The site on the anti-sigma factor antagonist from Thermomonosporaceae posed a problem of mixed chemistry. Its largely helical surface set leucine, valine, threonine and phenylalanine beside arginine, lysine and aspartate, so a binder had to cover nonpolar groups without leaving the neighboring charges deprived of water or partners.

Target sequence: MGLALHTTRQDGRATIAARGSIDLHSSDELRSRLTELVDAGEREVVVDLTAVDFCDSSGLNVLVRAYKHARAQNATLTVTGAYGRVENVLRTTGLDRFLIGGAAGEGVGT

Starting minibinder, 91 residues: SAEEMYRATARAFRAGDDIRAVLDRALALAKVVGKENPIFAQQYRLFESVKGEFEPPDLREIVRRLLRRLREWLRERRRRNGLPPAPLEDV

Co-folded model of the target and the binder:
Amino acid sequence: MGLALHTTRQDGRATIAARGSIDLHSSDELRSRLTELVDAGEREVVVDLTAVDFCDSSGLNVLVRAYKHARAQNATLTVTGAYGRVENVLRTTGLDRFLIGGAAGEGVGT
Amino acid sequence: SAEEMYRATARAFRAGDDIRAVLDRALALAKVVGKENPIFAQQYRLFESVKGEFEPPDLREIVRRLLRRLREWLRERRRRNGLPPAPLEDV
Repeated sequence: MGLALHTTRQDGRATIAARGSIDLHSSDELRSRLTELVDAGEREVVVDLTAVDFCDSSGLNVLVRAYKHARAQNATLTVTGAYGRVENVLRTTGLDRFLIGGAAGEGVGT
Repeated sequence: SAEEMYRATARAFRAGDDIRAVLDRALALAKVVGKENPIFAQQYRLFESVKGEFEPPDLREIVRRLLRRLREWLRERRRRNGLPPAPLEDV
């Protein structure tokens, strides 16, 4: 198992702390957990990537789709704590604008 | 050439052409460059898979960032090859 998840809830915010790698083999677990939180009505979901050392295109796909799913239910999804290669891939793809900054759902880009 | 592909795509971007068509051009360039730089191959695979998840304004920002990184890489490649700077306009 390359991924461990821990969820905490406080003040209307659900935080999923991830540890390890988010790739083809582990991304379904993250997808299912994020779907559960959004479908349960959490208005703010934060994915804490502080302990994540690897995230490939499968993992990024999960995050993008979860972001869109949250927006469709009038919730937000953001990521925090990305570093190293994970931070670099978010910046080089431009996804940091949506996932870290939250800009895509707030009128930016019209 | 990759530089010519960049210039044509950047011109279409600045002209406000259909952003989905511009994205496809930018991804084609990323695939070509991806043969030399695997980061661009990764970006090609990602955005081919998720481009349907974004509306045109968000796609425009994605395309702008992708084109800027392609420009930076093409400029650096020319320096590494001992070539004079190319006129690759920013977006």

In the starting model, binder helix 3 lay along target Leu60, Asn61, Val64 and Thr93, while helix 4 met the stretch from target Thr92 to Phe98. All structures and binding outcomes described here were computed, not measured.

The first round made the replacement Q43I, which was predicted to be beneficial. Binder Gln43, in helix 3, had rested against target Thr93 alone, whereas isoleucine also reached Val89 and Thr92. Their methyl groups plausibly suited a hydrocarbon better than an amide. Binder Gln42 also gained contact with target Val89, although binder Phe54 lost target Phe98. Ile43 was carried forward.

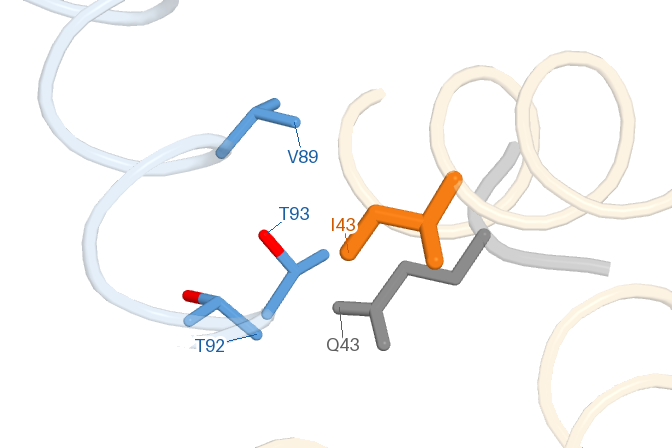
Q43I is shown with the old side chain in gray, the new one in orange, and target Val89, Thr92 and Thr93 in blue. Only one of the repeated predictions is pictured each time, with dashes for its possible hydrogen bonds; a bond that most other predictions lack is treated as absent in the text.

With S49R/F54S, the binder came out far behind the best design so far in the prediction. Binder Ser49, in helix 3, had hydrogen-bonded to target Asn61 and made a backbone hydrogen bond with Arg65, while Phe54, in the following binder loop, had covered target Val64 and Leu95. The variant could not be placed reliably. Crowding at position 49 or loss of the aromatic ring could each have been responsible.

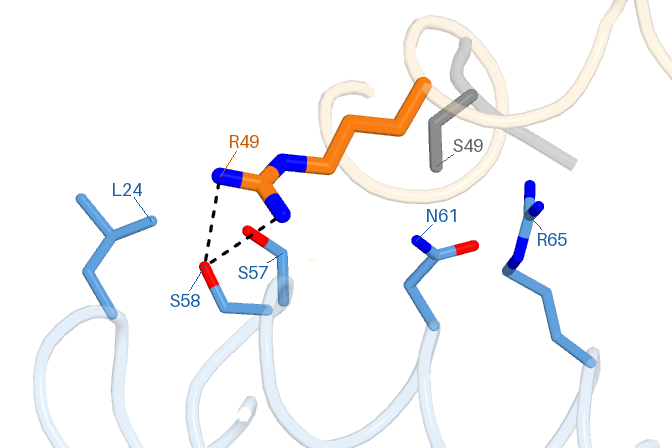
S49R is shown near target Ser57, Asn61 and Arg65.

L46H made the design much less likely to bind, by the model. Binder Leu46, in helix 3, had lain against target Leu60 and Asn61, and no trustworthy pose emerged with histidine. A flat, polar imidazole probably fitted poorly where an aliphatic group had been sheltered.

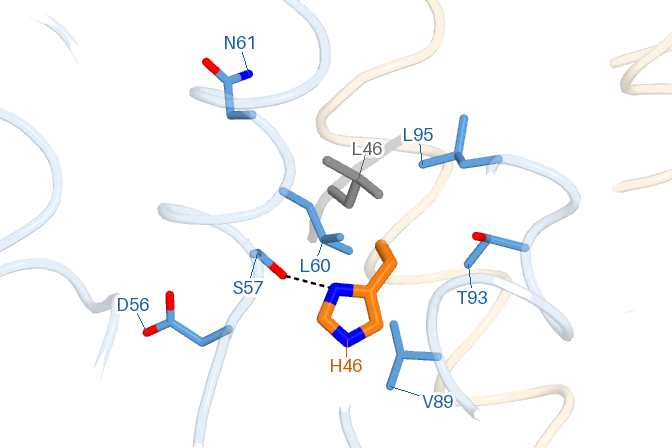
L46H appears among target Leu60, Asn61, Val89 and Leu95.

R65Q, in helix 4, was predicted to be deleterious. Binder Arg65 had stretched across target Thr93 and Gly94 and formed a salt bridge with Asp96, despite the like charge of target Arg97 nearby. The variant's placement was uncertain, but shorter, neutral glutamine could not have kept that ion pair, a likely source of the penalty.

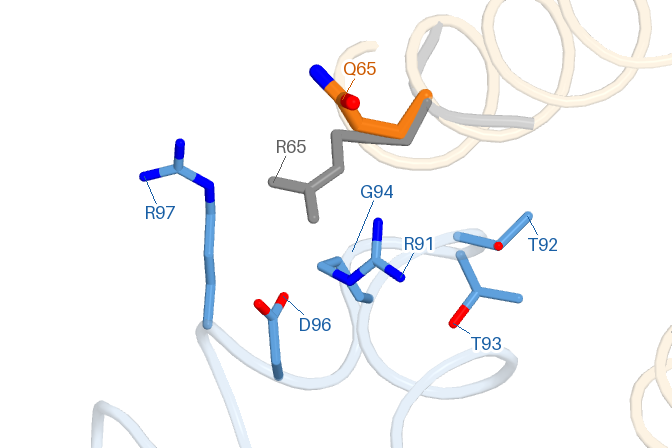
R65Q is overlaid on the earlier design's pose, beside target Gly94, Asp96 and Arg97.

The next round combined Q42K/S49H, giving what was expected to be a far weaker binder. Binder Gln42, in helix 3, had hydrogen-bonded to the backbone of target Cys55 and touched Asp56 and Val89. Lysine may have been repelled by target Arg85, or histidine may have been too bulky to replace serine beside target Asn61. With no dependable pose, neither explanation could be preferred.

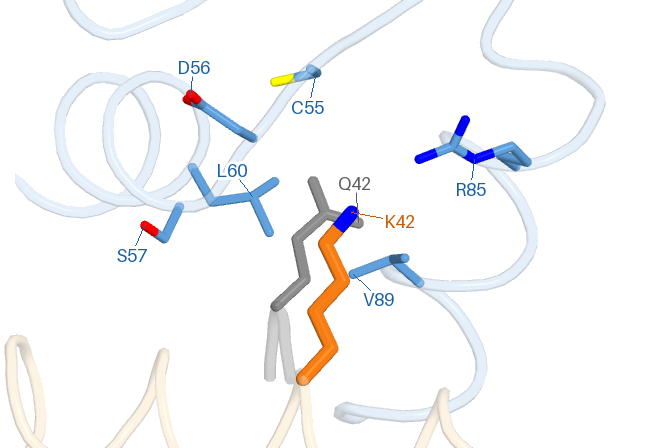
Q42K is shown with target Cys55, Asp56, Arg85 and Val89.

R45F came out behind in the prediction. Binder Arg45, in helix 3, had only grazed target Ser57, and the variant had no well-defined pose, so the contacts did not explain the result.

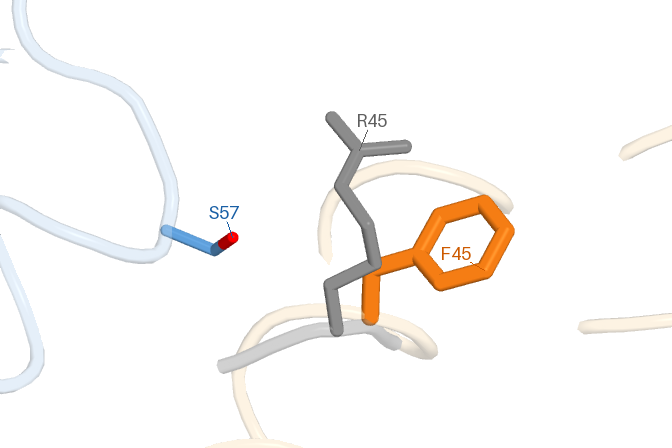
R45F is drawn beside target Ser57.

R69V was predicted to be harmful. Binder Arg69, in helix 4, had leaned on target Thr92. Short, branched valine may have been unable to reach it, and also favors helices less, although the modelled complex was too uncertain to interpret.

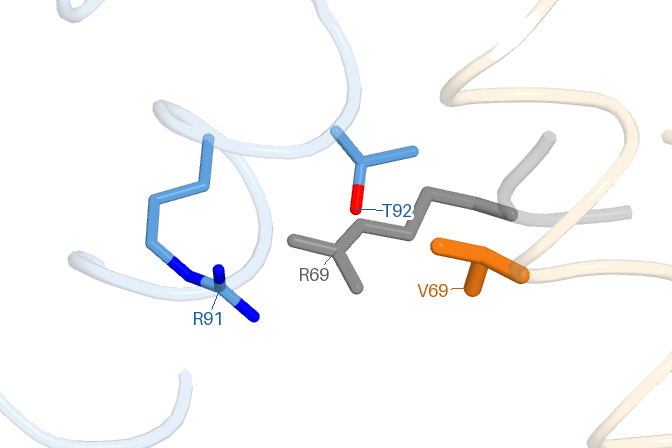
R69V appears with target Arg91 and Thr92.

The pair F40Q/L46Y left the design far less likely to bind, by the model. In helix 3, binder Phe40 had merely brushed target Thr92, whereas Leu46 had sat against target Leu60 and Asn61. No reliable arrangement was found. The histidine result suggested that a polar ring at position 46 was the difficulty, but tyrosine was not tested alone.

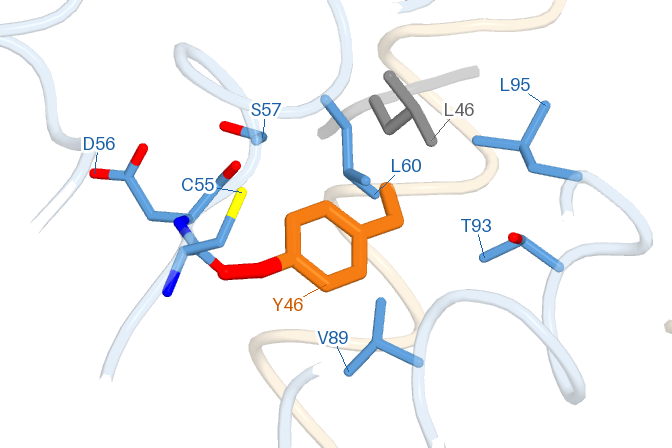
L46Y is shown among target Leu60, Val89, Thr93 and Leu95.

V50D was expected to yield a weaker binder. Binder Val50, in helix 3, had nestled against target Asn61 and Val64. The variant was not docked with confidence, but stripping water from a carboxylate beside a valine would presumably have been costly.

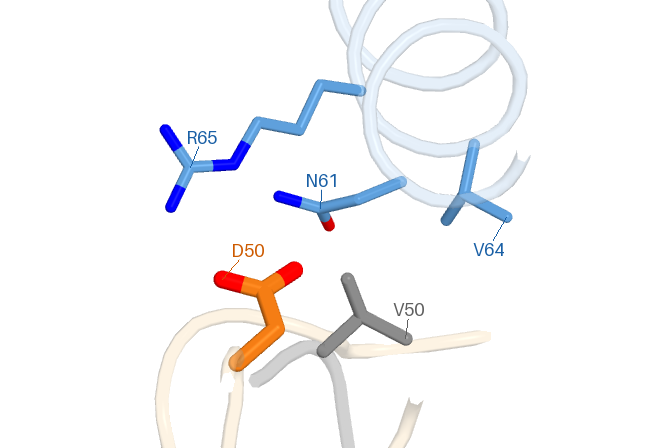
V50D is drawn with target Asn61, Val64 and Arg65.

L46N/R69Q was predicted to be deleterious. Amides replaced both the binder leucine facing target Leu60 and the binder arginine facing target Thr92, and the pose became uncertain. Loss of either contact might have contributed. The best design so far still carried Q43I alone.

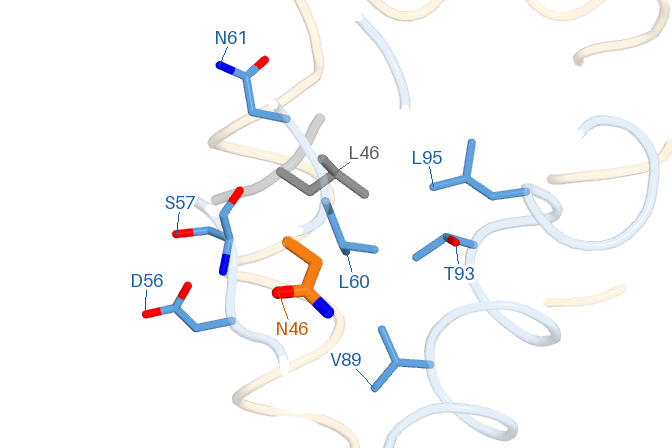
L46N appears near target Leu60, Asn61 and Leu95.

F47L/P57E came out ahead in the prediction, and both replacements were kept. Binder Phe47, in helix 3, had touched target Thr93 and Leu95, and leucine retained only Thr93. Meanwhile, binder Leu46 exchanged target Asn61 for Leu95, and binder Phe54 regained target Phe98. Binder position 57, early in helix 4, made no persistent contact before or after. The smaller leucine may have let its neighbors settle, or glutamate may have acted through the binder's fold or charge.

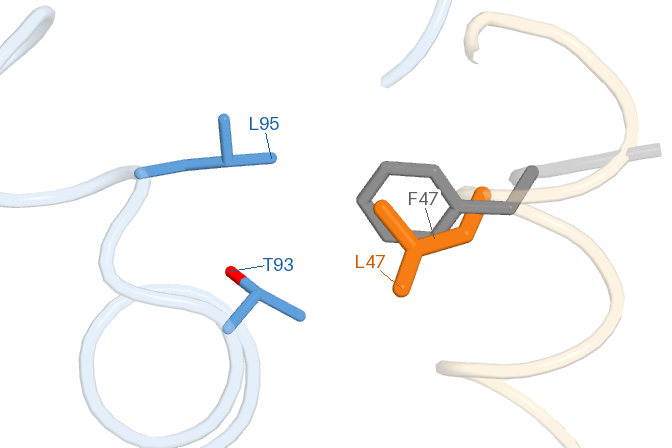
F47L is shown against target Thr93 and Leu95.

D58E was predicted to be helpful and was retained. Binder Asp58, in helix 4, had contacted target Phe98. Glutamate preserved this and added a salt bridge to target Lys68, which binder Phe54 now touched as well. One extra methylene apparently brought the same charge within reach of a partner.

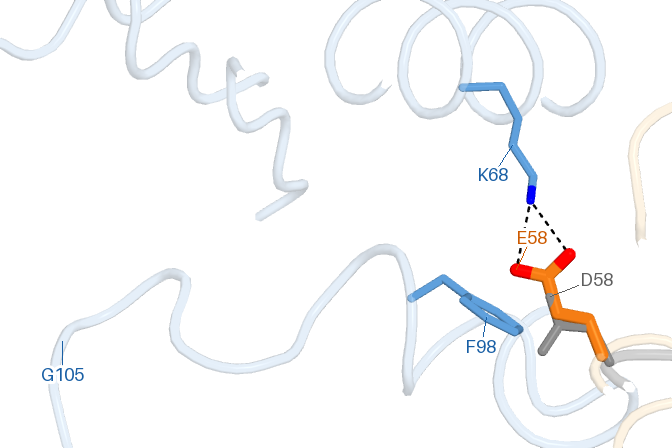
D58E is drawn with target Lys68 and Phe98.

After L47I, the design was less likely to bind, by the model, so binder Leu47 stayed. Both isomers touched target Thr93, and the contacts offered no explanation. Branching nearer the backbone may have fitted this helical position less well.

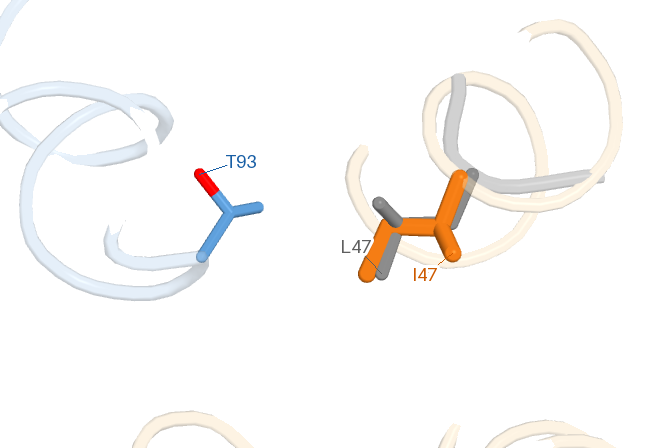
L47I appears beside target Thr93.

E53D, at the end of helix 3, was predicted to be harmful. Binder Glu53 had both lain along target Arg65 and formed a salt bridge with it. Aspartate kept the bridge but lost the packing, suggesting that length mattered in addition to charge.

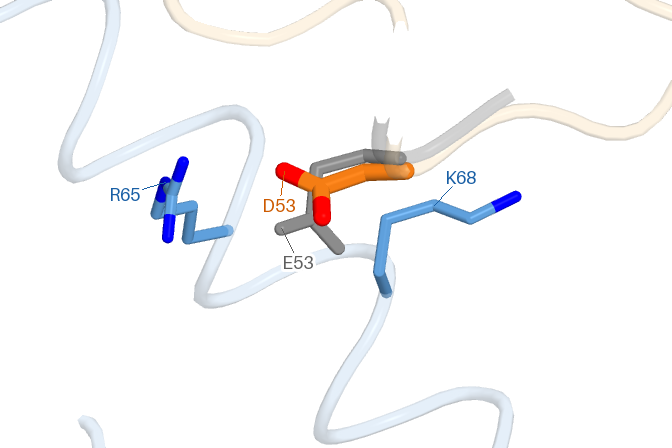
E53D is shown with target Arg65 and Lys68.

The E61I variant was expected to be a stronger binder and became the best design so far. Binder Glu61, in helix 4, had formed a salt bridge with target Arg97, whereas isoleucine packed against both Arg97 and Phe98. Binder Ile62 gained target Leu95 and binder Arg65 gained target Thr92, while binder Gln42 and Ile43 lost target Val89. Covering the aromatic ring seemingly outweighed an ion pair that had to compete with water.

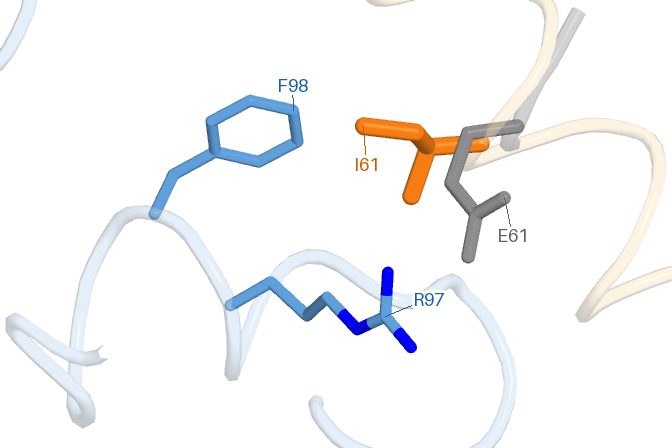
E61I is drawn against target Arg97 and Phe98.

R69H made the design more likely to bind, by the model, and was adopted. Binder Arg69 had by now both touched and hydrogen-bonded to target Thr92. Histidine kept only the packing, and binder Gln42 recovered target Val89. A compact ring may have covered the threonine at less cost in flexibility, while reaching farther than valine could.

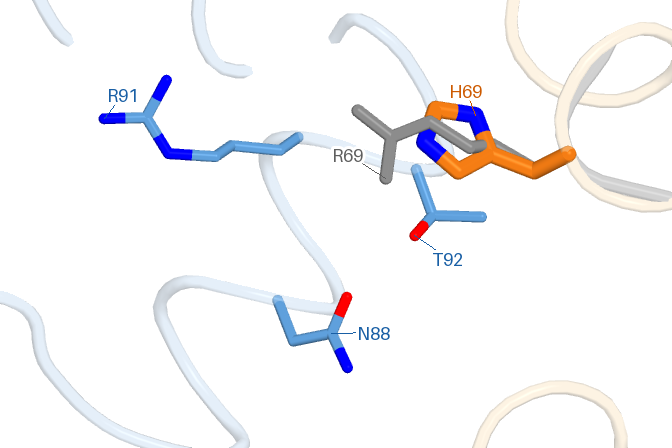
R69H appears near target Asn88, Arg91 and Thr92.

V50S fell behind in the prediction. Serine only skimmed target Asn61 and Val64, which valine had covered. Binder Glu53 picked up target Val64, but binder Ser49 lost its backbone hydrogen bond with target Arg65. Together with V50D, this pointed to a need for nonpolar bulk here.

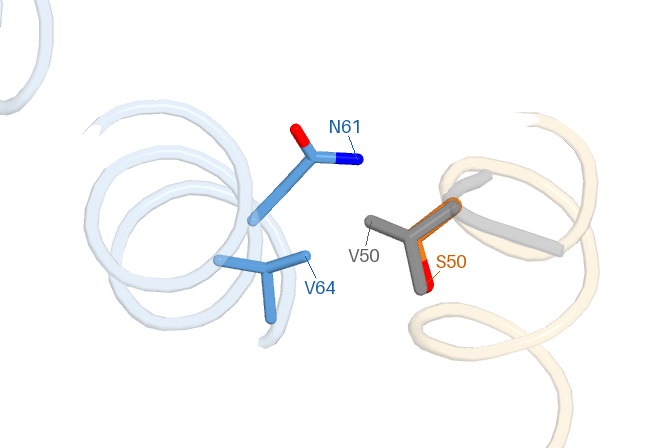
V50S is shown beside target Asn61 and Val64.

R75K was predicted to be neutral and was not carried forward. Neither side chain at this helix 4 position made lasting contact with the target, and the charge was conserved.

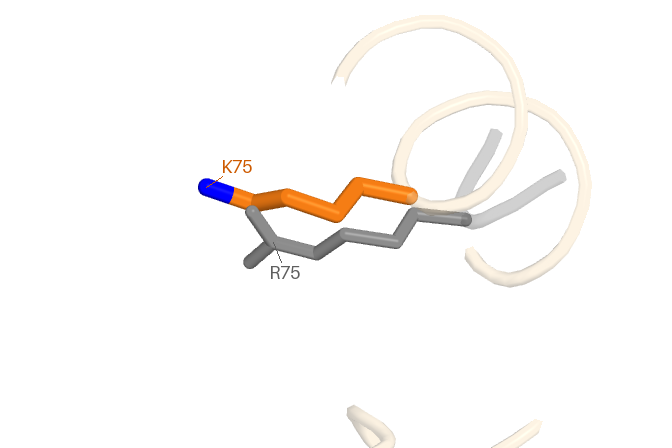
R75K is shown with no target residue close enough to draw.

Q42M/I43A was predicted to be beneficial, and both replacements were kept. Binder Gln42 had hydrogen-bonded to target Arg85 and the Cys55 backbone while touching Val89. Methionine gave up those bonds and spread across target Asp56, Ser57, Leu60, Arg85 and Val89. Binder Ala43 scarcely reached target Val89, Thr92 and Thr93, against which isoleucine had rested, but binder Ile39 now met Val89 and Thr92. Alanine may have made room for its neighbors, although the two effects were not separated.

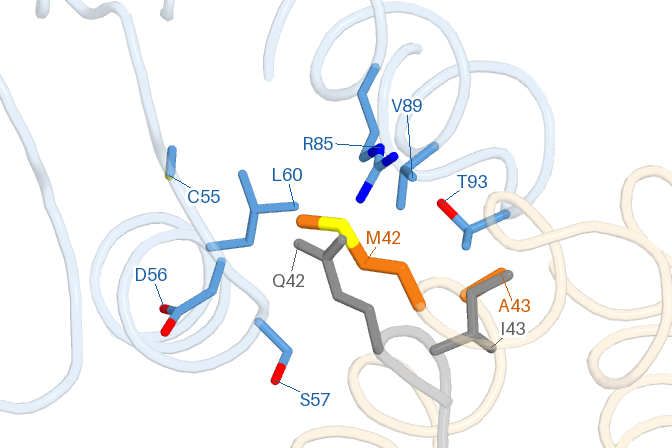
Q42M/I43A is drawn with target Asp56, Ser57, Leu60, Arg85, Val89 and Thr93.

The best design overall differed from the start by Q42M/Q43A/F47L/P57E/D58E/E61I/R69H. It came out far ahead of the start in the prediction, with a confidently modelled interface.

Final sequence: SAEEMYRATARAFRAGDDIRAVLDRALALAKVVGKENPIFAMAYRLLESVKGEFEPEELRIIVRRLLRHLREWLRERRRRNGLPPAPLEDV

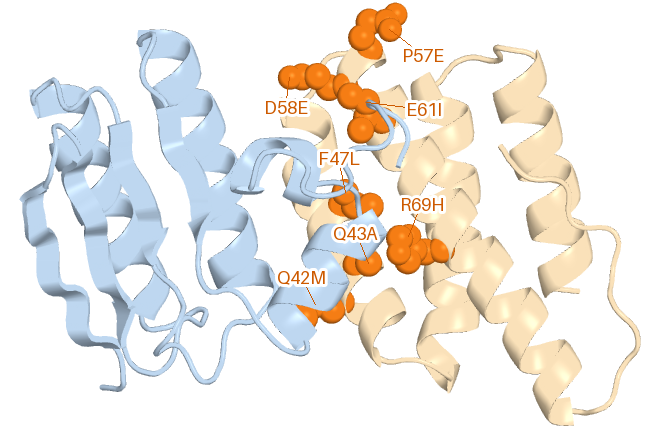
The final complex is shown with the target in pale blue, the binder in pale orange, and side chains that differ from the start as orange spheres.

For this target, the predictions favored a nonpolar face bordered by long charged side chains. On helix 3, that meant binder Ile39 and Met42 over target Val89, with a small Ala43 alongside, binder Leu46 on target Leu60 and Leu95, binder Leu47 on target Thr93, and binder Val50 on target Val64. Binder Phe54, Ile61 and Ile62 gathered around target Phe98, and binder His69 covered target Thr92. Binder Glu53, Glu58 and Arg65 paired with target Arg65, Lys68 and Asp96, respectively, while the small binder Ser49 hydrogen-bonded to target Asn61.

In the binder, the predictions disfavored polar residues at positions 46 and 50, shorter acids at 53 and 58, glutamine at 65, phenylalanine at 45, isoleucine at 47 and valine at 69. Bulky residues at 49, lysine at 42 and serine at 54 also appeared best avoided, although that evidence came only from paired replacements.